Editing an antibody Fv against a bacterial DUF6957 family protein

Our target was a bacterial DUF6957 family protein: MSTPTEALNGLDLCVQEAADLVEREYGPGQRWCLVKHWTMLTVAGVGQPLLYAETVIHDSAGRFAQGEWVRTSPAVEPPANGLFRTRNTLYILNGPGAAASTTPQVVLSLH

We started from this Fv: VH: QVQLQQSGPELVKPGASVKISCKASGYSITELAMSWVKQRPGEGPEWIGRIYAPNGDTSSTGKFKDKATLTADKSSNTAYIHLSSLTSEDSAVYFCARKSEHLAFGYWGQGTTLTVSS VL: DIQMTQSPASLSASVGEAVTITCRLSENTGGQIAWYQQKQGKSPQLLVYRITSLAEGVPSRFSGSGSGTQFSLKINSLQPEDFGTYYCQHGTEDDYTFGGGTKLEIK

Every structure and binding outcome here was computed, with no experiment behind it.

Step one changed H:Ala33 to Ser and L:Gln32 to Glu (H: and L: mark the binder's sequentially numbered heavy and light chains; target residues have no prefix). What the pair did, basically, was boost predicted binding. The serine kept the backbone hydrogen bond to Gly62 and added one from its hydroxyl, while the glutamate turned a glancing contact with Arg71 into a salt bridge. Either could explain the gain, and both entered the parent, our best design so far.

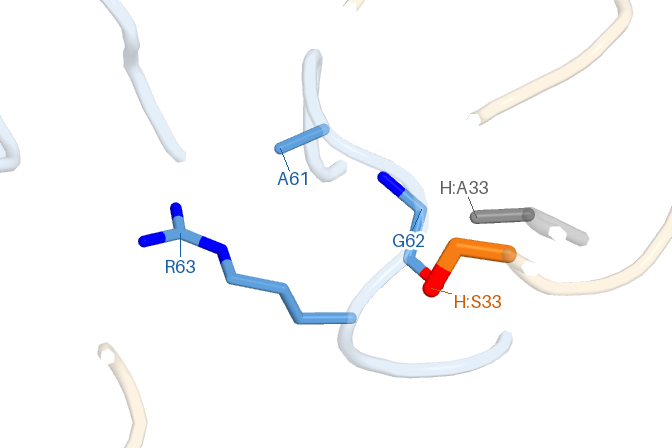
H:Ala33 to Ser beside Gly62, with the old side chain gray, the new one orange and target residues blue. The close-ups each come from a single predicted structure, whose polar contacts are dashed; the text counts only contacts that most of the models share.

Step two changed H:Leu32 to Phe and L:Thr29 to Arg. Relative to the parent, this seemed to strongly disfavor complex formation in the model. The leucine had rested against Phe64 and Ala65, but the ring kept only Ala65, and the arginine brought a positive charge near Arg87. Poorer packing and repulsion may both have contributed.

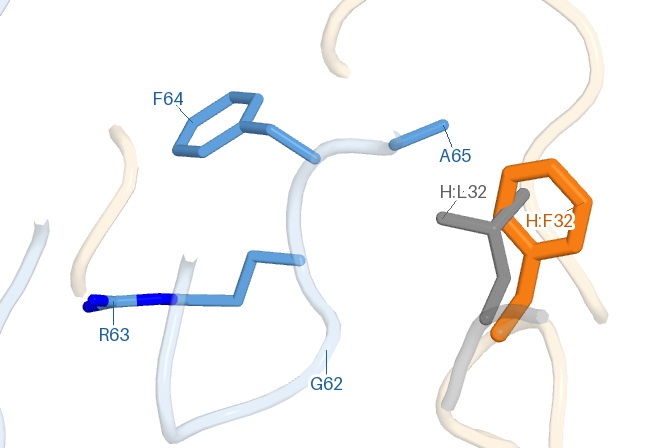
H:Leu32 to Phe, with the target's Phe64 and Ala65.

In step three, the H:Asp57 to Ser variant showed essentially unchanged predicted binding. The salt bridge to Arg31 disappeared, as did the bond from the H:Thr58 backbone to that arginine. Apparently these links added little, though the parent kept its aspartate.

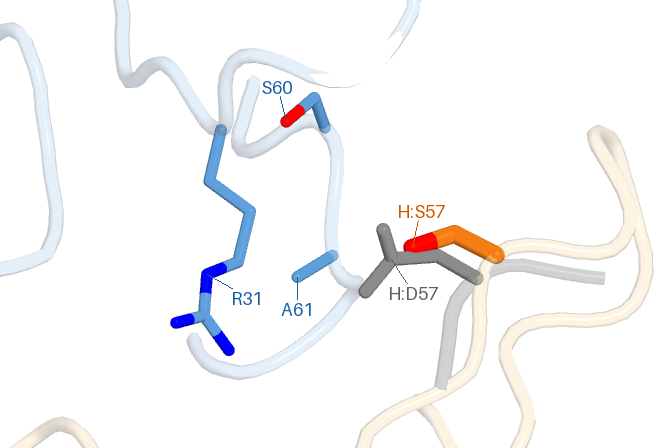
H:Asp57 to Ser, with the target's Arg31, Ser60 and Ala61.

Step four combined H:Leu32 to Met, H:Ser33 to Asp, H:Arg50 to Ile and H:Lys99 to Arg. This variant lost a great deal of predicted affinity. The original residues had held the loop from Gly62 to Ala65, along with Glu68. The variant could not be placed reliably on the target, so we had no new contacts to interpret.

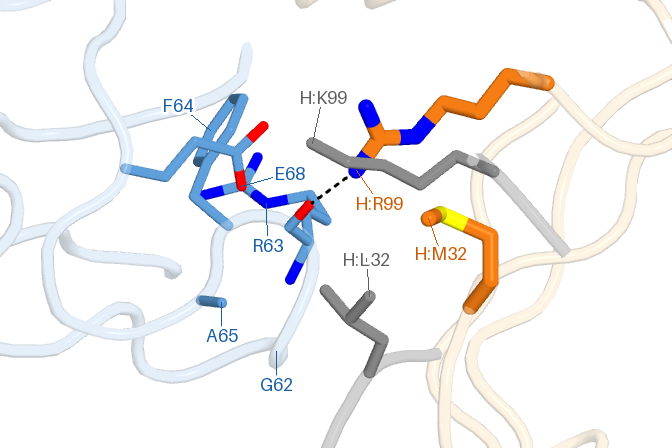
H:Lys99 to Arg and H:Leu32 to Met, with the target's Arg63, Phe64, Ala65 and Glu68.

With L:Glu93 to Arg, in step five, computed binding came out weaker than for the parent. The glutamate had hydrogen-bonded to Ser73 and Tyr91. Arginine stayed against Phe64 but traded those bonds for one to the Arg71 backbone, and L:Glu32 lost its salt bridge. A long cation was probably a poor substitute for a hydrogen-bond acceptor here.

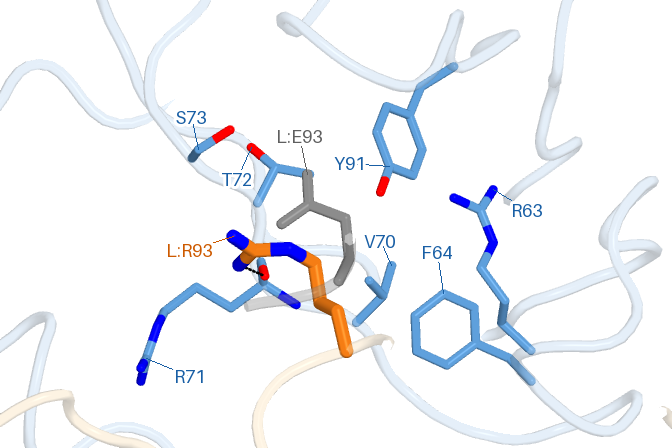
L:Glu93 to Arg, with the target's Phe64, Arg71, Ser73 and Tyr91.

Step six changed H:Tyr52 to Leu. What that did was reduce predicted binding. The ring had lain across Ser60, Ala61 and Gly62, whereas leucine no longer reached Ser60, suggesting that covering this whole stretch of loop mattered.

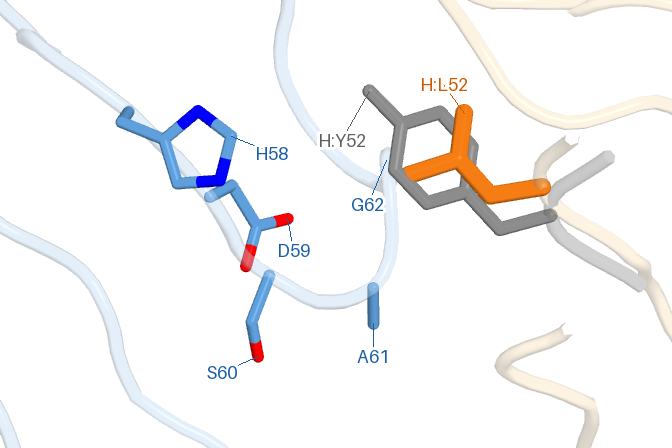
H:Tyr52 to Leu, with the target's Ser60, Ala61 and Gly62.

Step seven, H:Lys99 to Trp, seemed to disfavor the modelled complex relative to the parent. Lysine had offered a salt bridge to Glu68 and a hydrogen bond to the Arg63 backbone. The bulky, neutral indole only grazed Arg63, and new light-chain contacts apparently did not compensate.

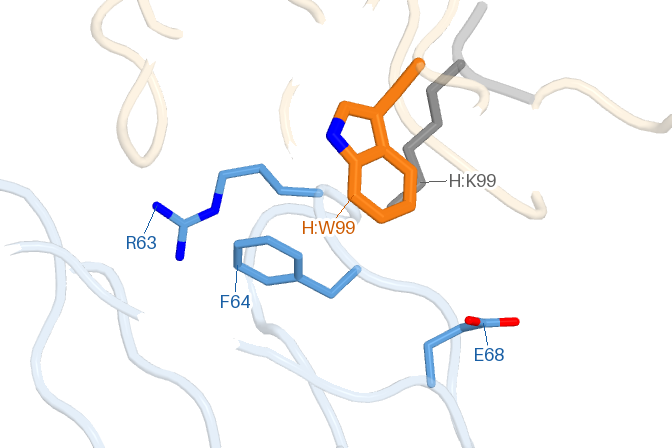
H:Lys99 to Trp, with the target's Arg63, Phe64 and Glu68.

In step eight, the H:Ser33 to Leu variant showed far poorer predicted binding. The backbone bond to Gly62 survived, but the hydroxyl's bond was gone. Leucine pressed against Arg63, while H:Arg50 lost its packing there and H:Asp57 came off Ala61. Alanine had also lacked the hydroxyl, so crowding probably added to the damage.

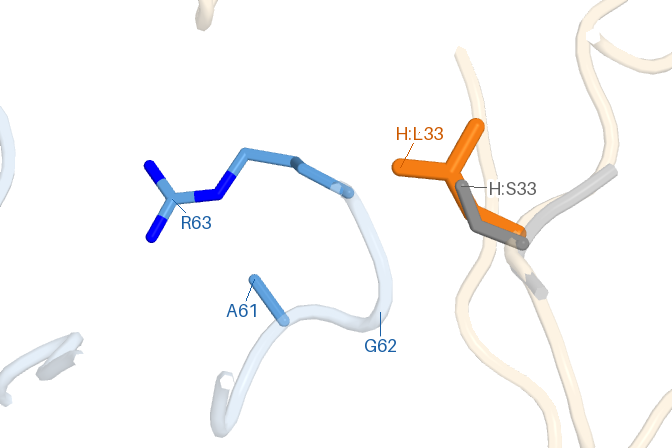
H:Ser33 to Leu, with the target's Ala61, Gly62 and Arg63.

Step nine combined H:Tyr52 to Lys, L:Arg50 to Tyr, L:Ile51 to Trp and L:Glu93 to Asp. The variant's predicted affinity fell sharply. The tryptophan gained packing against Arg71 and Leu108, and the aspartate kept the Ser73 and Tyr91 bonds while pairing with Arg63. However, H:Lys52 and H:Asn55 were left without their Ser60 contacts, and L:Tyr50 lacked the old bond to the Leu110 backbone. Those losses may have dominated, but no single edit could be blamed.

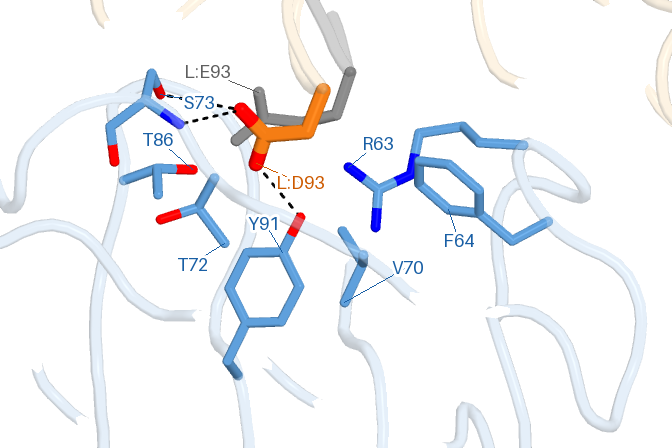
L:Glu93 to Asp, with the target's Arg63, Phe64, Ser73 and Tyr91.

With H:Ala104 to Pro, in step ten, computed binding came out about equal to the parent's. Neither residue made lasting contact with the target, and the alanine stayed.

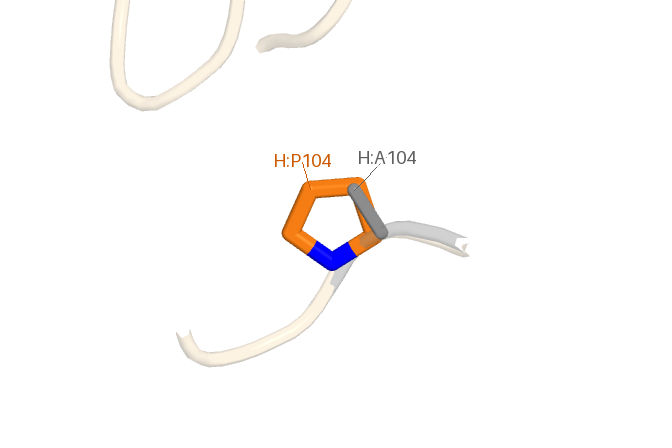
H:Ala104 to Pro, with no target residue near enough to draw.

Step eleven changed L:Gly30 to Leu. Basically, this boosted predicted binding. Glycine had merely brushed Arg71. Leucine bonded to it through the backbone and laid its side chain against the target's Leu50, Pro104 and Leu108. Burying that nonpolar patch plausibly drove the gain, and this became the parent.

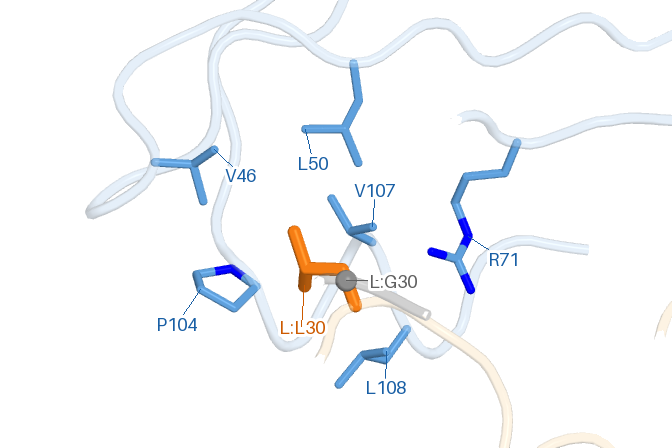
L:Gly30 to Leu, with the target's Leu50, Arg71, Pro104 and Leu108.

Step twelve changed L:Gly31 to Ser and L:Thr52 to Ser. Relative to the parent, this seemed to leave predicted complex formation unaffected. Neither serine engaged the target steadily, and losing a few heavy-chain contacts, including the bond from H:His102 to the Trp69 backbone, had no evident cost. The parent stood.

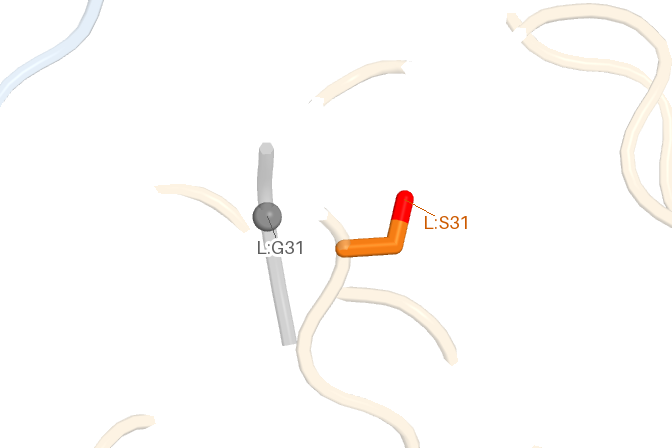
L:Gly31 to Ser, with no target residue near enough to draw.

In step thirteen, the variant with H:Tyr52 to Asn and L:Asp94 to Gln showed about the same predicted binding. Unlike leucine earlier, asparagine still held Ser60, through a hydrogen bond to its backbone, which may be why it was tolerated. The glutamine gave up a salt bridge to Arg63 but bonded to Ser73 and the Asn88 backbone, while L:Asp95 paired with Arg87. The edits might also have offset each other, and neither was kept.

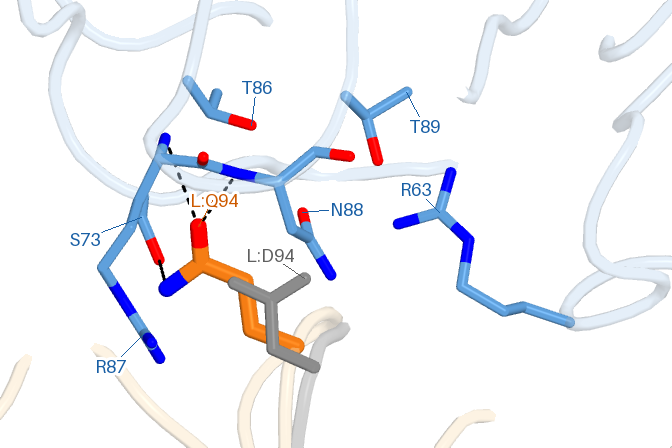
L:Asp94 to Gln, with the target's Arg63, Ser73, Arg87 and Asn88.

Step fourteen combined L:Gly31 to Ser, L:Gly91 to Ala, L:Thr92 to Asp and L:Asp95 to Tyr. This variant gained predicted affinity and became the parent. Where L:Asp95 had only skimmed Arg87, tyrosine lay against Asn88 and hydrogen-bonded to it. Elsewhere, H:Ser59 gained a bond to Arg31, and L:Leu30 slipped off the target's Leu50. The tyrosine offered the most visible explanation, since the other new residues made little or no contact, but they could have helped by shaping the loops.

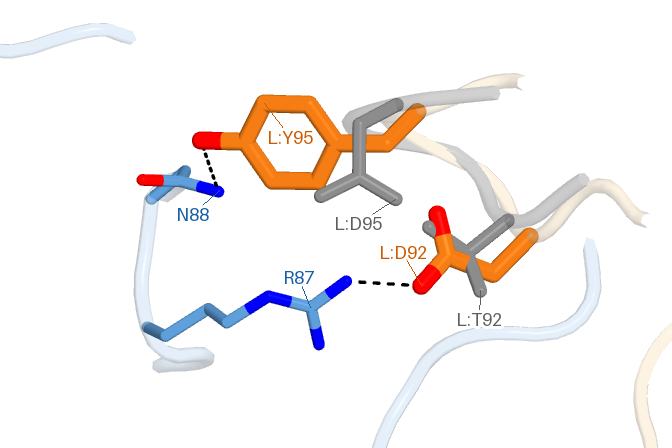
L:Asp95 to Tyr and L:Thr92 to Asp, with the target's Arg87 and Asn88.

Step fifteen combined L:Leu30 to His, L:Arg50 to Lys, L:Glu93 to Leu and L:Tyr95 to Glu. With these, computed binding came out far weaker than for the parent. Histidine left Pro104 and Leu108, lysine missed the Leu110 backbone, leucine could not bond to Ser73, and glutamate let go of Asn88. Several likely anchors went at once, so their shares remained unknown.

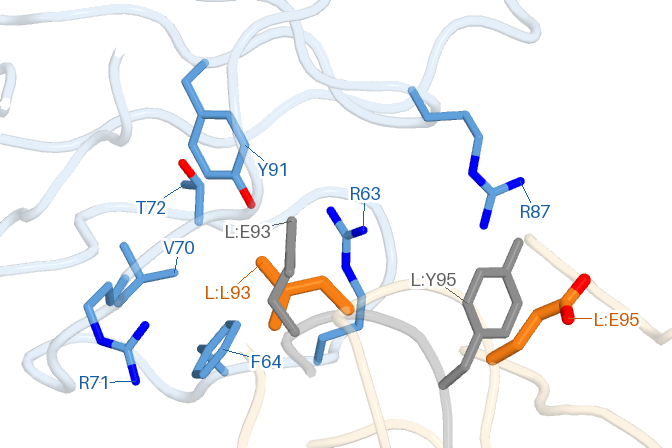
L:Glu93 to Leu and L:Tyr95 to Glu, with the target's Arg63, Phe64 and Arg87.

The best design was therefore the one from step fourteen: VH: QVQLQQSGPELVKPGASVKISCKASGYSITELSMSWVKQRPGEGPEWIGRIYAPNGDTSSTGKFKDKATLTADKSSNTAYIHLSSLTSEDSAVYFCARKSEHLAFGYWGQGTTLTVSS VL: DIQMTQSPASLSASVGEAVTITCRLSENTLSEIAWYQQKQGKSPQLLVYRITSLAEGVPSRFSGSGSGTQFSLKINSLQPEDFGTYYCQHADEDYYTFGGGTKLEIK

It carried H:Ala33 to Ser, L:Gly30 to Leu, L:Gly31 to Ser, L:Gln32 to Glu, L:Gly91 to Ala, L:Thr92 to Asp and L:Asp95 to Tyr. Its interface was confidently modelled, and its predicted binding was far better than at the start.

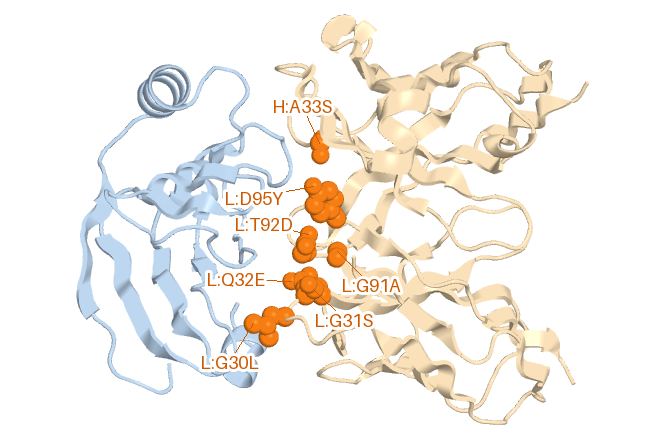
The whole final complex, with the target pale blue, the binder pale orange and side chains that differ from the start as orange spheres.

So what did this target want? Along the loop from Ser60 to Ala65, the predictions favored a close fit: leucine at H:32, a small hydrogen-bond donor at H:33, and a residue at H:52 that reached Ser60. Beside these, they favored lysine at H:99 facing Glu68. On the light chain they favored a hydrophobic side chain at L:30 against Pro104 and Leu108, and glutamate at L:93 bonding to Ser73. Arginine at L:50 and tyrosine at L:95 also belonged to the preferred interface, although, like H:Leu32, they were only tested alongside other edits.

The predictions argued against bulk at H:33, a large neutral ring at H:99 and charge reversal at L:93, and more tentatively against new positive charge near Arg87. Nor did they reward every contact: the salt bridge to Arg31 was dispensable, while a single leucine over an uncovered nonpolar patch improved the design.